A lone tyrosine stood among the leucines, alanines and threonines of a mostly helical site on galactoside O-acetyltransferase from Micrococcales, the target of this 70-residue minibinder.

Target sequence: MSGGGRMGEPVRQGGGSTRVIALAGAPGERQSWDRSTATVYLWGLIEWLLVTNSLQVSSRVRIAALRAFGAKIGENVIFRPRTRVRFPWKLSIGDNSWIGEGVWIHNQDIVQIGHDVVISQETFLSTGSHAYGTDMALKTLPITIEDGAWITARCVVLGGAILGKSALVTPLTCVRGTVPPGVIWSVDGVVRQRFDLEEESEADAD

Starting binder: MDFDSFTEEELKLYIVAMAVNARQGRGLPTRESVRAALDDPDFRPFLGPDGKLTPEIERLVREAMALLAR

Here is the predicted structure of the unmutated complex.
């Protein structure tokens, strides 16, 4: 792995040279906040005390804190400890969904999670990137997780991702594009259909 | 720190001071630092032109206090 982990893309040779993009003048992330500095600072404290804190075990209290700061969270949602949500006002979660312990929703853009979705332990959702070829300005794209999807443990979901209805993403998968509905998806893409067999009614459960 | 002796206004400012101090890497607020908060530039984002918490922050702090009391 060359010293930056830049894999898979053939180098296009147009006479350009490797350079260091100066960060001192790069635009900051403030424009993604959509709320006052005071609100964001206050959320940081409340998140730490009531959402992330492993000694605060009540899902109801965690959800109340998120709703107070603008999250749209449906009924019967389970939201486990050690979770993090960057901007509650950019989060929606449908009914009956489960947000596992240690899940990190770094939502500098909209994260929309449907009903009956499972997001398992320590999965990281990150809507943000940077204009890495120009000025490192913050770029964000939303994440959409359709109804019934199951994202298993320690996945990474990147901005612009769309996880189709009832898709199952296997552990340790990085998703950066569209996952078709009803598939089991891994690091190499579609593994198979999730629900296509009466003779194999117990799908792969991880 | 005897929070039973704080007025409601002082408790609200204490919560705000905790948020500022956590962001700044400071320790817990003292009663003295809470009393000085209106003169501290780090509190400026929380205050309106009248030097009081903005209505938005006031509402959120009140909701936070209710949740912490449970």
């Amino acid at each position: 792995m060359s010293g930056g982990g830049r894999m898979g893309e053939p180098v296009r040779q147009g006479g350009g040279s490797t350079r260091v993009i100066a960060l001192a003048g790069a635009p900051g992330e403030r424009q993604s906040w959509d709320r006052s500095t005071a609100t964001v600072y206050l959320w940081g404290l409340i998140e730490w005390l009531l959402v992330t804190n492993s000694l605060q075990v009540s899902s109801r209290v965690r959800i109340a804190a998120l709703r107070a700061f603008g999250a749209k969270i449906g009924e019967n949602v389970i939201f486990r400890p050690r979770t993090r949500v960057r901007f509650p006002w950019k989060l929606s979660i449908g009914d009956n969904s489960w947000i596992g312990e240690g899940v990190w929703i770094h939502n500098q853009d909209i994260v929309q999670i449907g009903h009956d979705v499972v997001i398992s332990q320590e999965t990281f959702l990150s809507t943000g990137s940077h204009a890495y070829g120009t000025d490192m300005a913050l770029k964000t794209l939303p994440i959409t997780i359709e109804d019934g999807a199951w994202i298993t443990a320690r996945c990474v979901v990147l901005g612009g991702a769309i996880l189709g209805k009832s898709a199952l993403v296997t552990p340790l998968t990085c998703v950066r594009g569209t996952v078709p509905p009803g598939v089991i998806w891994s690091v190499d893409g579609v593994v198979r259909q999730r629900f296509d067999l009466e003779e194999e009614s117990e799908a792969d459960a991880d | 720190m005897d929070f039973d002796s704080f007025t409601e206004e002082e408790l609200k400012l204490y919560i705000v001071a905790m948020a500022v101090n956590a962001r700044q890497g400071r320790g817990l607020p003292t009663r003295e630092s809470v009393r000085a908060a209106l003169d501290d530039p780090d509190f400026r984002p929380f205050l309106g032109p009248d030097g009081k918490l903005t209505p938005e922050i006031e509402r959120l702090v009140r909701e936070a206090m209710a949740l912490l009391a449970r």

All structures and binding changes were computed from predicted interfaces, and none was measured. Each step made substitutions in the binder and was compared with the parent sequence, meaning the best design up to that point.

## Step 1: E56Q and R59M

The predicted effect of E56Q with R59M was negative. In binder helix 4, E56 had hydrogen-bonded to target T39, while R59 only grazed target A68. Neutral glutamine may have been a poorer acceptor, but the variant could not be placed reliably, and the parent sequence stayed.

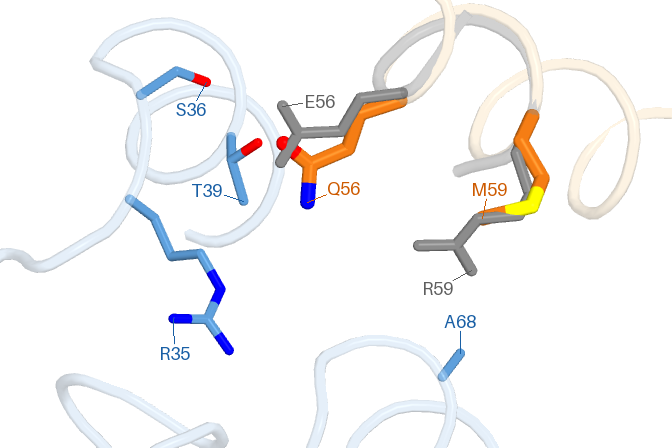
E56Q and R59M overlaid on the parent pose near target T39 and A68, with old side chains gray, new ones orange and target residues blue. Each close-up shows one of several predicted models, with close polar atoms joined by dashes; a bond that most other predictions lack is treated as absent in the text.

## Step 2: R23Q and E63D

R23Q with E63D had a negative predicted effect and was dropped. R23, in binder helix 1, had rested against the target's tyrosine, Y41, and binder E63 against target A68. The shorter replacements may have fallen short of those surfaces, though no dependable pose emerged to show it.

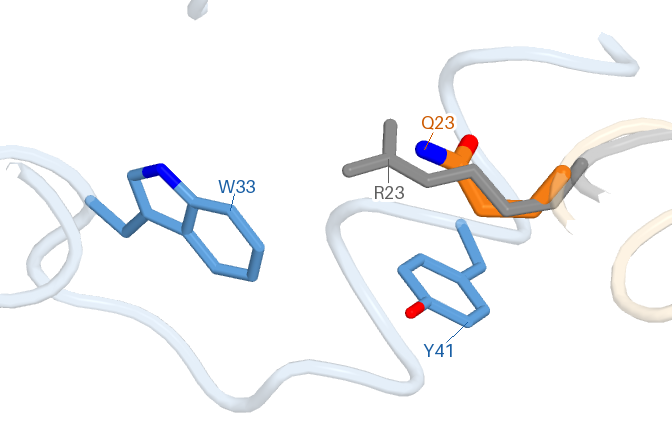
R23Q beside target W33 and Y41.

## Step 3: E63Q and L67M

For E63Q with L67M, the predicted effect was negative, and neither was kept. Binder L67 had nestled among target L50, A64 and A65, a helical turn beyond binder E63. The variant's placement was uncertain, so contacts could not explain the cost of these mild substitutions.

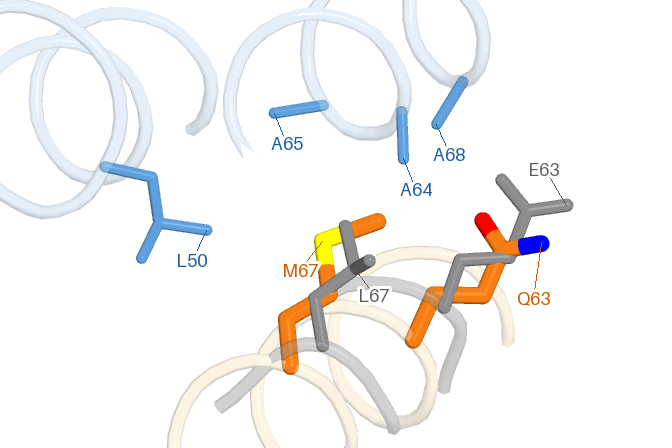
L67M and E63Q near target L50, A64, A65 and A68.

## Step 4: I57L and L60A

I57L and L60A came out negative in the prediction and were discarded. From binder helix 4, I57 had covered target A38, and L60 had spanned target T39 and F69. Alanine plausibly left a hydrophobic gap, but the binding geometry was unresolved and I57L may have contributed.

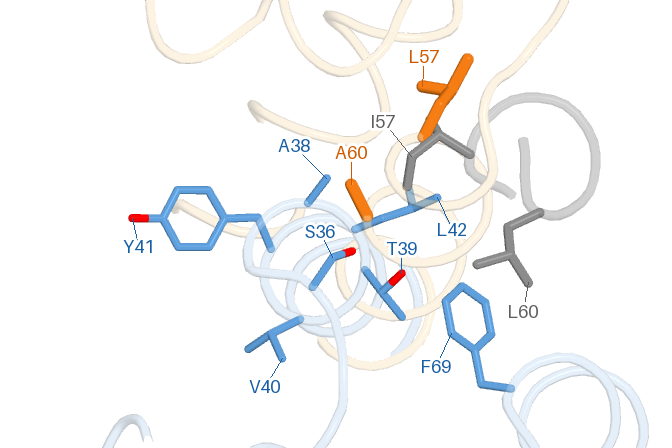
L60A and I57L overlaid on the parent pose near target A38, T39, L42 and F69.

## Step 5: R23H and P45Q

Pairing R23H with P45Q gave a negative predicted effect, leaving the parent sequence in place. Binder R23 had leaned on target Y41, and P45, in binder helix 3, on target T37. Histidine's shorter reach or glutamine's polarity may have suited this patch poorly, although neither could be positioned with confidence.

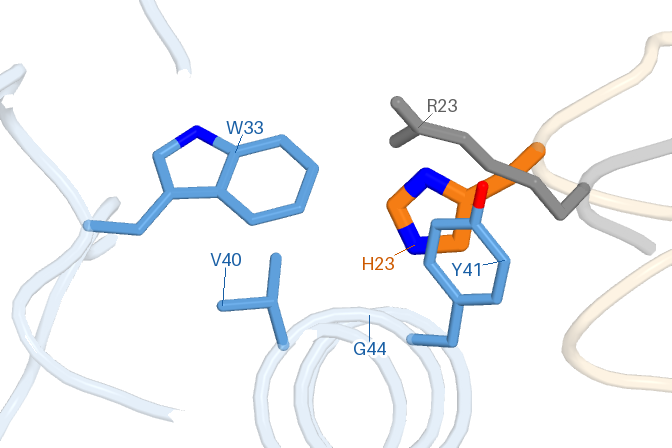
R23H with target W33, V40, Y41 and G44.

## Step 6: R59L and L68F

The prediction for R59L with L68F was negative, and the pair was set aside. Binder R59 had been peripheral, whereas L68, late in helix 4, had met target L49 and L50. A rigid ring may have fitted those leucines badly, but there was no trustworthy complex to inspect.

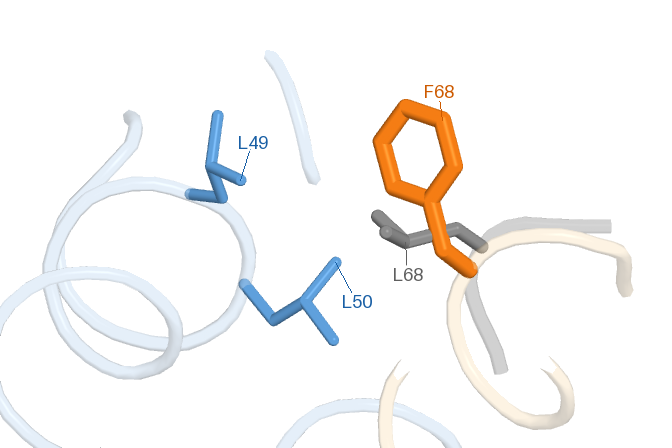
L68F beside target L49 and L50.

## Step 7: F46L and V61T

F46L and V61T were negative in predicted effect and went no further. Binder F46 had lain against target A38 and Y41, and binder V61 against target L42. No clear binding arrangement was found. Losing the aromatic surface and bringing a hydroxyl next to leucine were both possible causes.

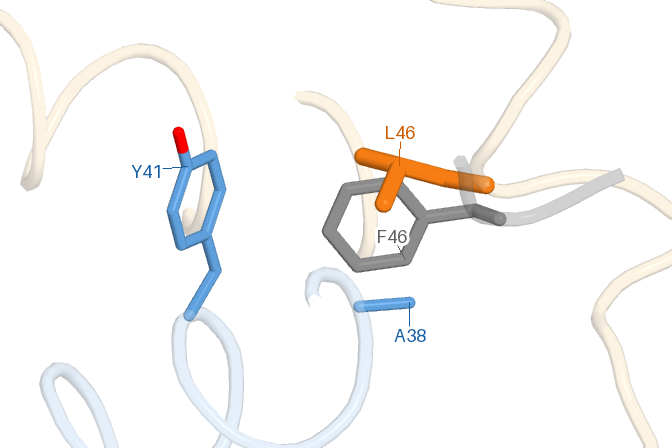
F46L overlaid on the parent pose beside target A38 and Y41.

## Step 8: P45M and L67I

P45M with L67I had a positive predicted effect, and both entered the parent sequence. Where proline had met only target T37, binder M45 also reached A38 and Y41. Binder I67 held target A64 and A65 but gave up L50. Elsewhere, binder F46 lost its contact with Y41, and binder R23 no longer sat near the like charge of target R86.

Broader nonpolar coverage by the flexible methionine, or reduced repulsion, could explain the gain, but neither substitution was tested alone.

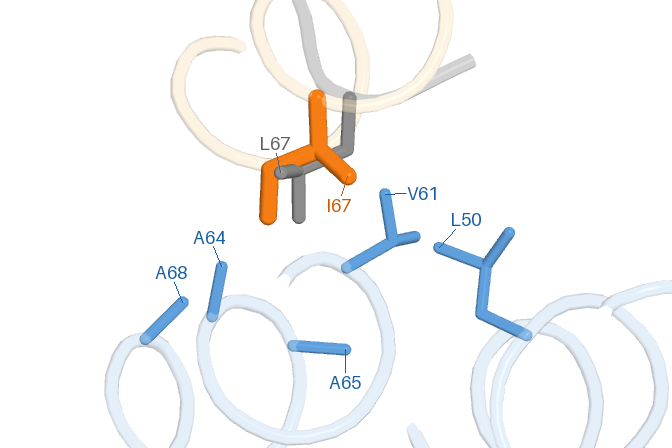
L67I among target L50, V61, A64, A65 and A68.

## Step 9: I15V and E63Q

Combining I15V with E63Q produced a negative predicted effect, so neither was retained. Binder V15 skimmed target L42 and L45 as isoleucine had, and binder Q63 stayed on target A68. Binder I67 picked up target L50, but the hydrogen bond from binder E56 to target T39 disappeared, a loss that may have outweighed the added packing.

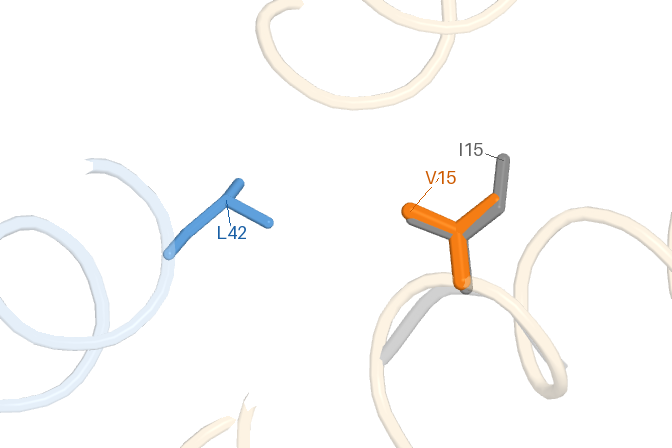
I15V next to target L42.

## Step 10: E56Q and I67L

The predicted effect of E56Q with I67L was strongly negative, and the parent sequence stood. The pair altered the hydrogen-bond partner of target T39 and restored leucine opposite target A64 and A65, leaving no credible pose. E56Q had also featured in step 1, which suggested that the carboxylate mattered, though the reversion could have been responsible too.

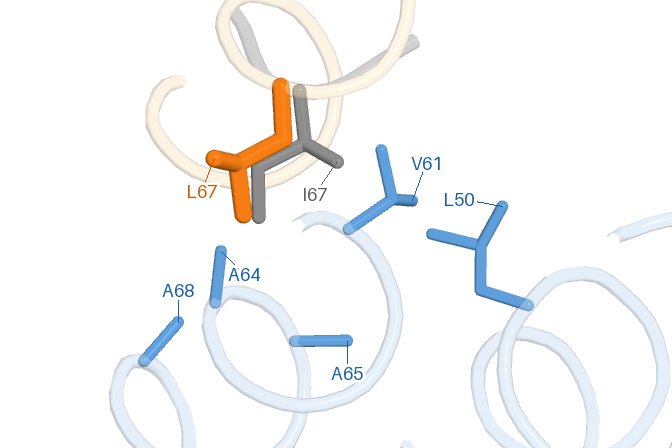
I67L overlaid on the parent pose near target L50, A64 and A65.

## Step 11: E63Q and R70N

For E63Q with R70N, the predicted effect was positive, and both were carried forward. Binder Q63 touched target A68 as glutamate had, and the binder's terminal residue had no lasting contact before or after, so contacts did not explain the gain. Removing positive charge may have helped, since binder R70 had been near target R60 in the starting design. E63Q had fared worse with other partners in steps 3 and 9.

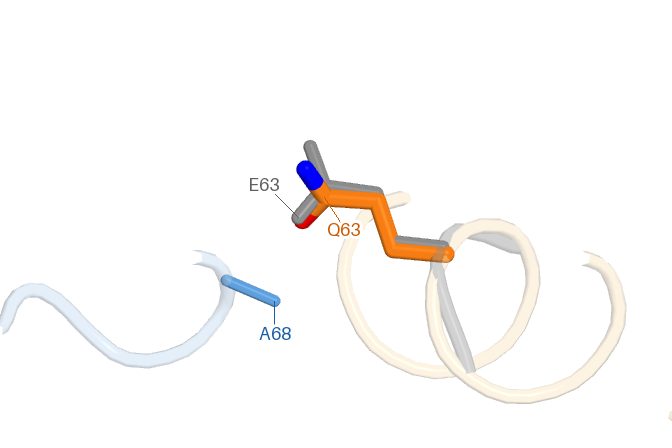
E63Q beside target A68.

## Step 12: R23E and A64Y

R23E and A64Y gave a sharply negative prediction and were discarded. Binder A64 had sat against target I46, where a bulky tyrosine probably lacked room, while R23E reversed the charge beside target Y41. Either could account for the absence of a convincing pose.

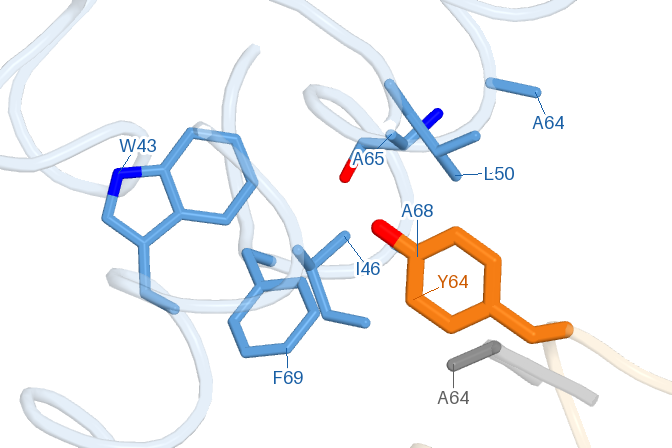
Binder A64Y overlaid on the parent pose near target I46, L50, A65 and F69.

## Step 13: L68M

On its own, L68M had a positive predicted effect and joined the parent sequence. Methionine kept leucine's contact with target L50, while binder I67 lost its contact with target A65. No new contact accounted for the improvement. An unbranched, flexible chain may have adapted to L50 better than leucine or the phenylalanine of step 6.

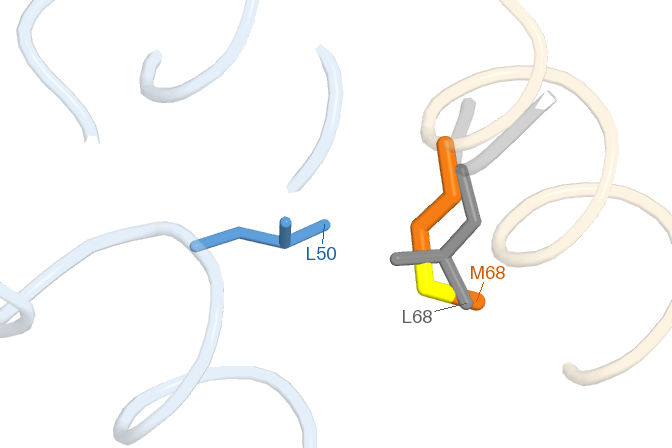
L68M next to target L50.

## Step 14: A19I and L60R

A19I with L60R brought a large negative predicted effect, and neither was adopted. Binder A19 had fitted against target L42 and L45, and binder L60 against target T39 and F69. Isoleucine may have crowded the helices, or arginine may have put charge on a largely nonpolar surface. The complex was too uncertain to distinguish these possibilities.

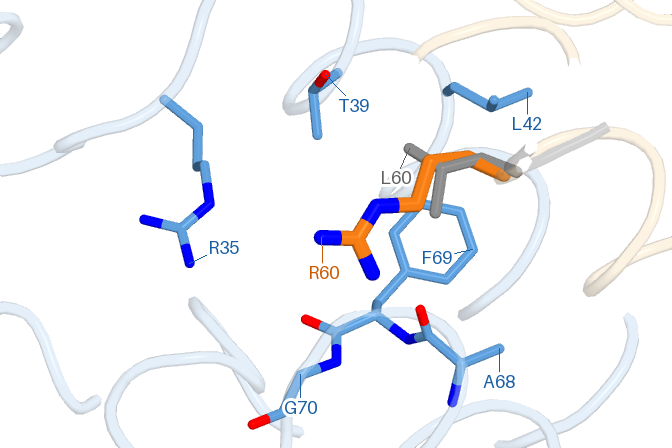
Binder L60R overlaid on the parent pose near target R35, T39, L42 and F69.

## Step 15: R23L and M45I

R23L with M45I was roughly neutral in predicted effect, and the parent sequence was retained. Binder L23 still lay against target Y41, without the hydrogen bond that arginine had by then formed. Binder I45 covered target T37, A38 and Y41 as methionine had. Nonpolar coverage may have been enough here, unless opposing effects cancelled.

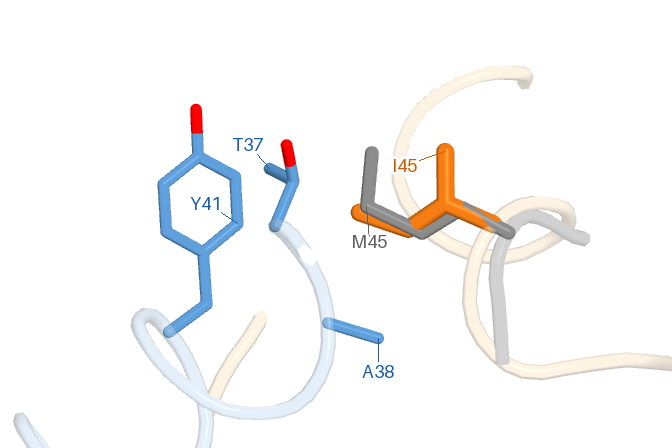
M45I beside target T37, A38 and Y41.

## The resulting design

The best design carried P45M, E63Q, L67I, L68M and R70N, and its predicted binding was far better than that of the starting binder.

Final binder: MDFDSFTEEELKLYIVAMAVNARQGRGLPTRESVRAALDDPDFRMFLGPDGKLTPEIERLVRQAMAIMAN

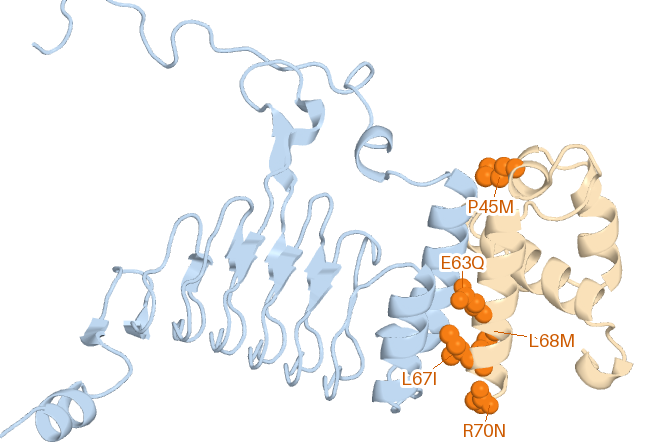
The final complex, with the target pale blue, the binder pale orange and side chains that differ from the start as orange spheres.

## What the target wanted

The predictions favored a mostly hydrophobic binder face. Target T37, A38 and Y41 were covered by methionine at binder position 45, supported by R23, F46 and I57, with the L23 and I45 pair doing about as well. Binder M18, A19, V61 and A64 covered the stretch formed by target L42, L45 and I46, and binder L60 bridged target T39 and F69. Further along, the preferred binder had I67 on target A64, flexible M68 on target L50 and a neutral side chain at position 70. Glutamate at binder position 56 supplied a hydrogen bond to target T39.

Only L68M was tested alone, so the cautions rest on paired substitutions. Within that limit, the predictions favored avoiding bulk at binder positions 19 and 64, a tiny or charged residue at 60, an aromatic ring at 68, shorter polar residues at 23 and loss of the carboxylate at 56.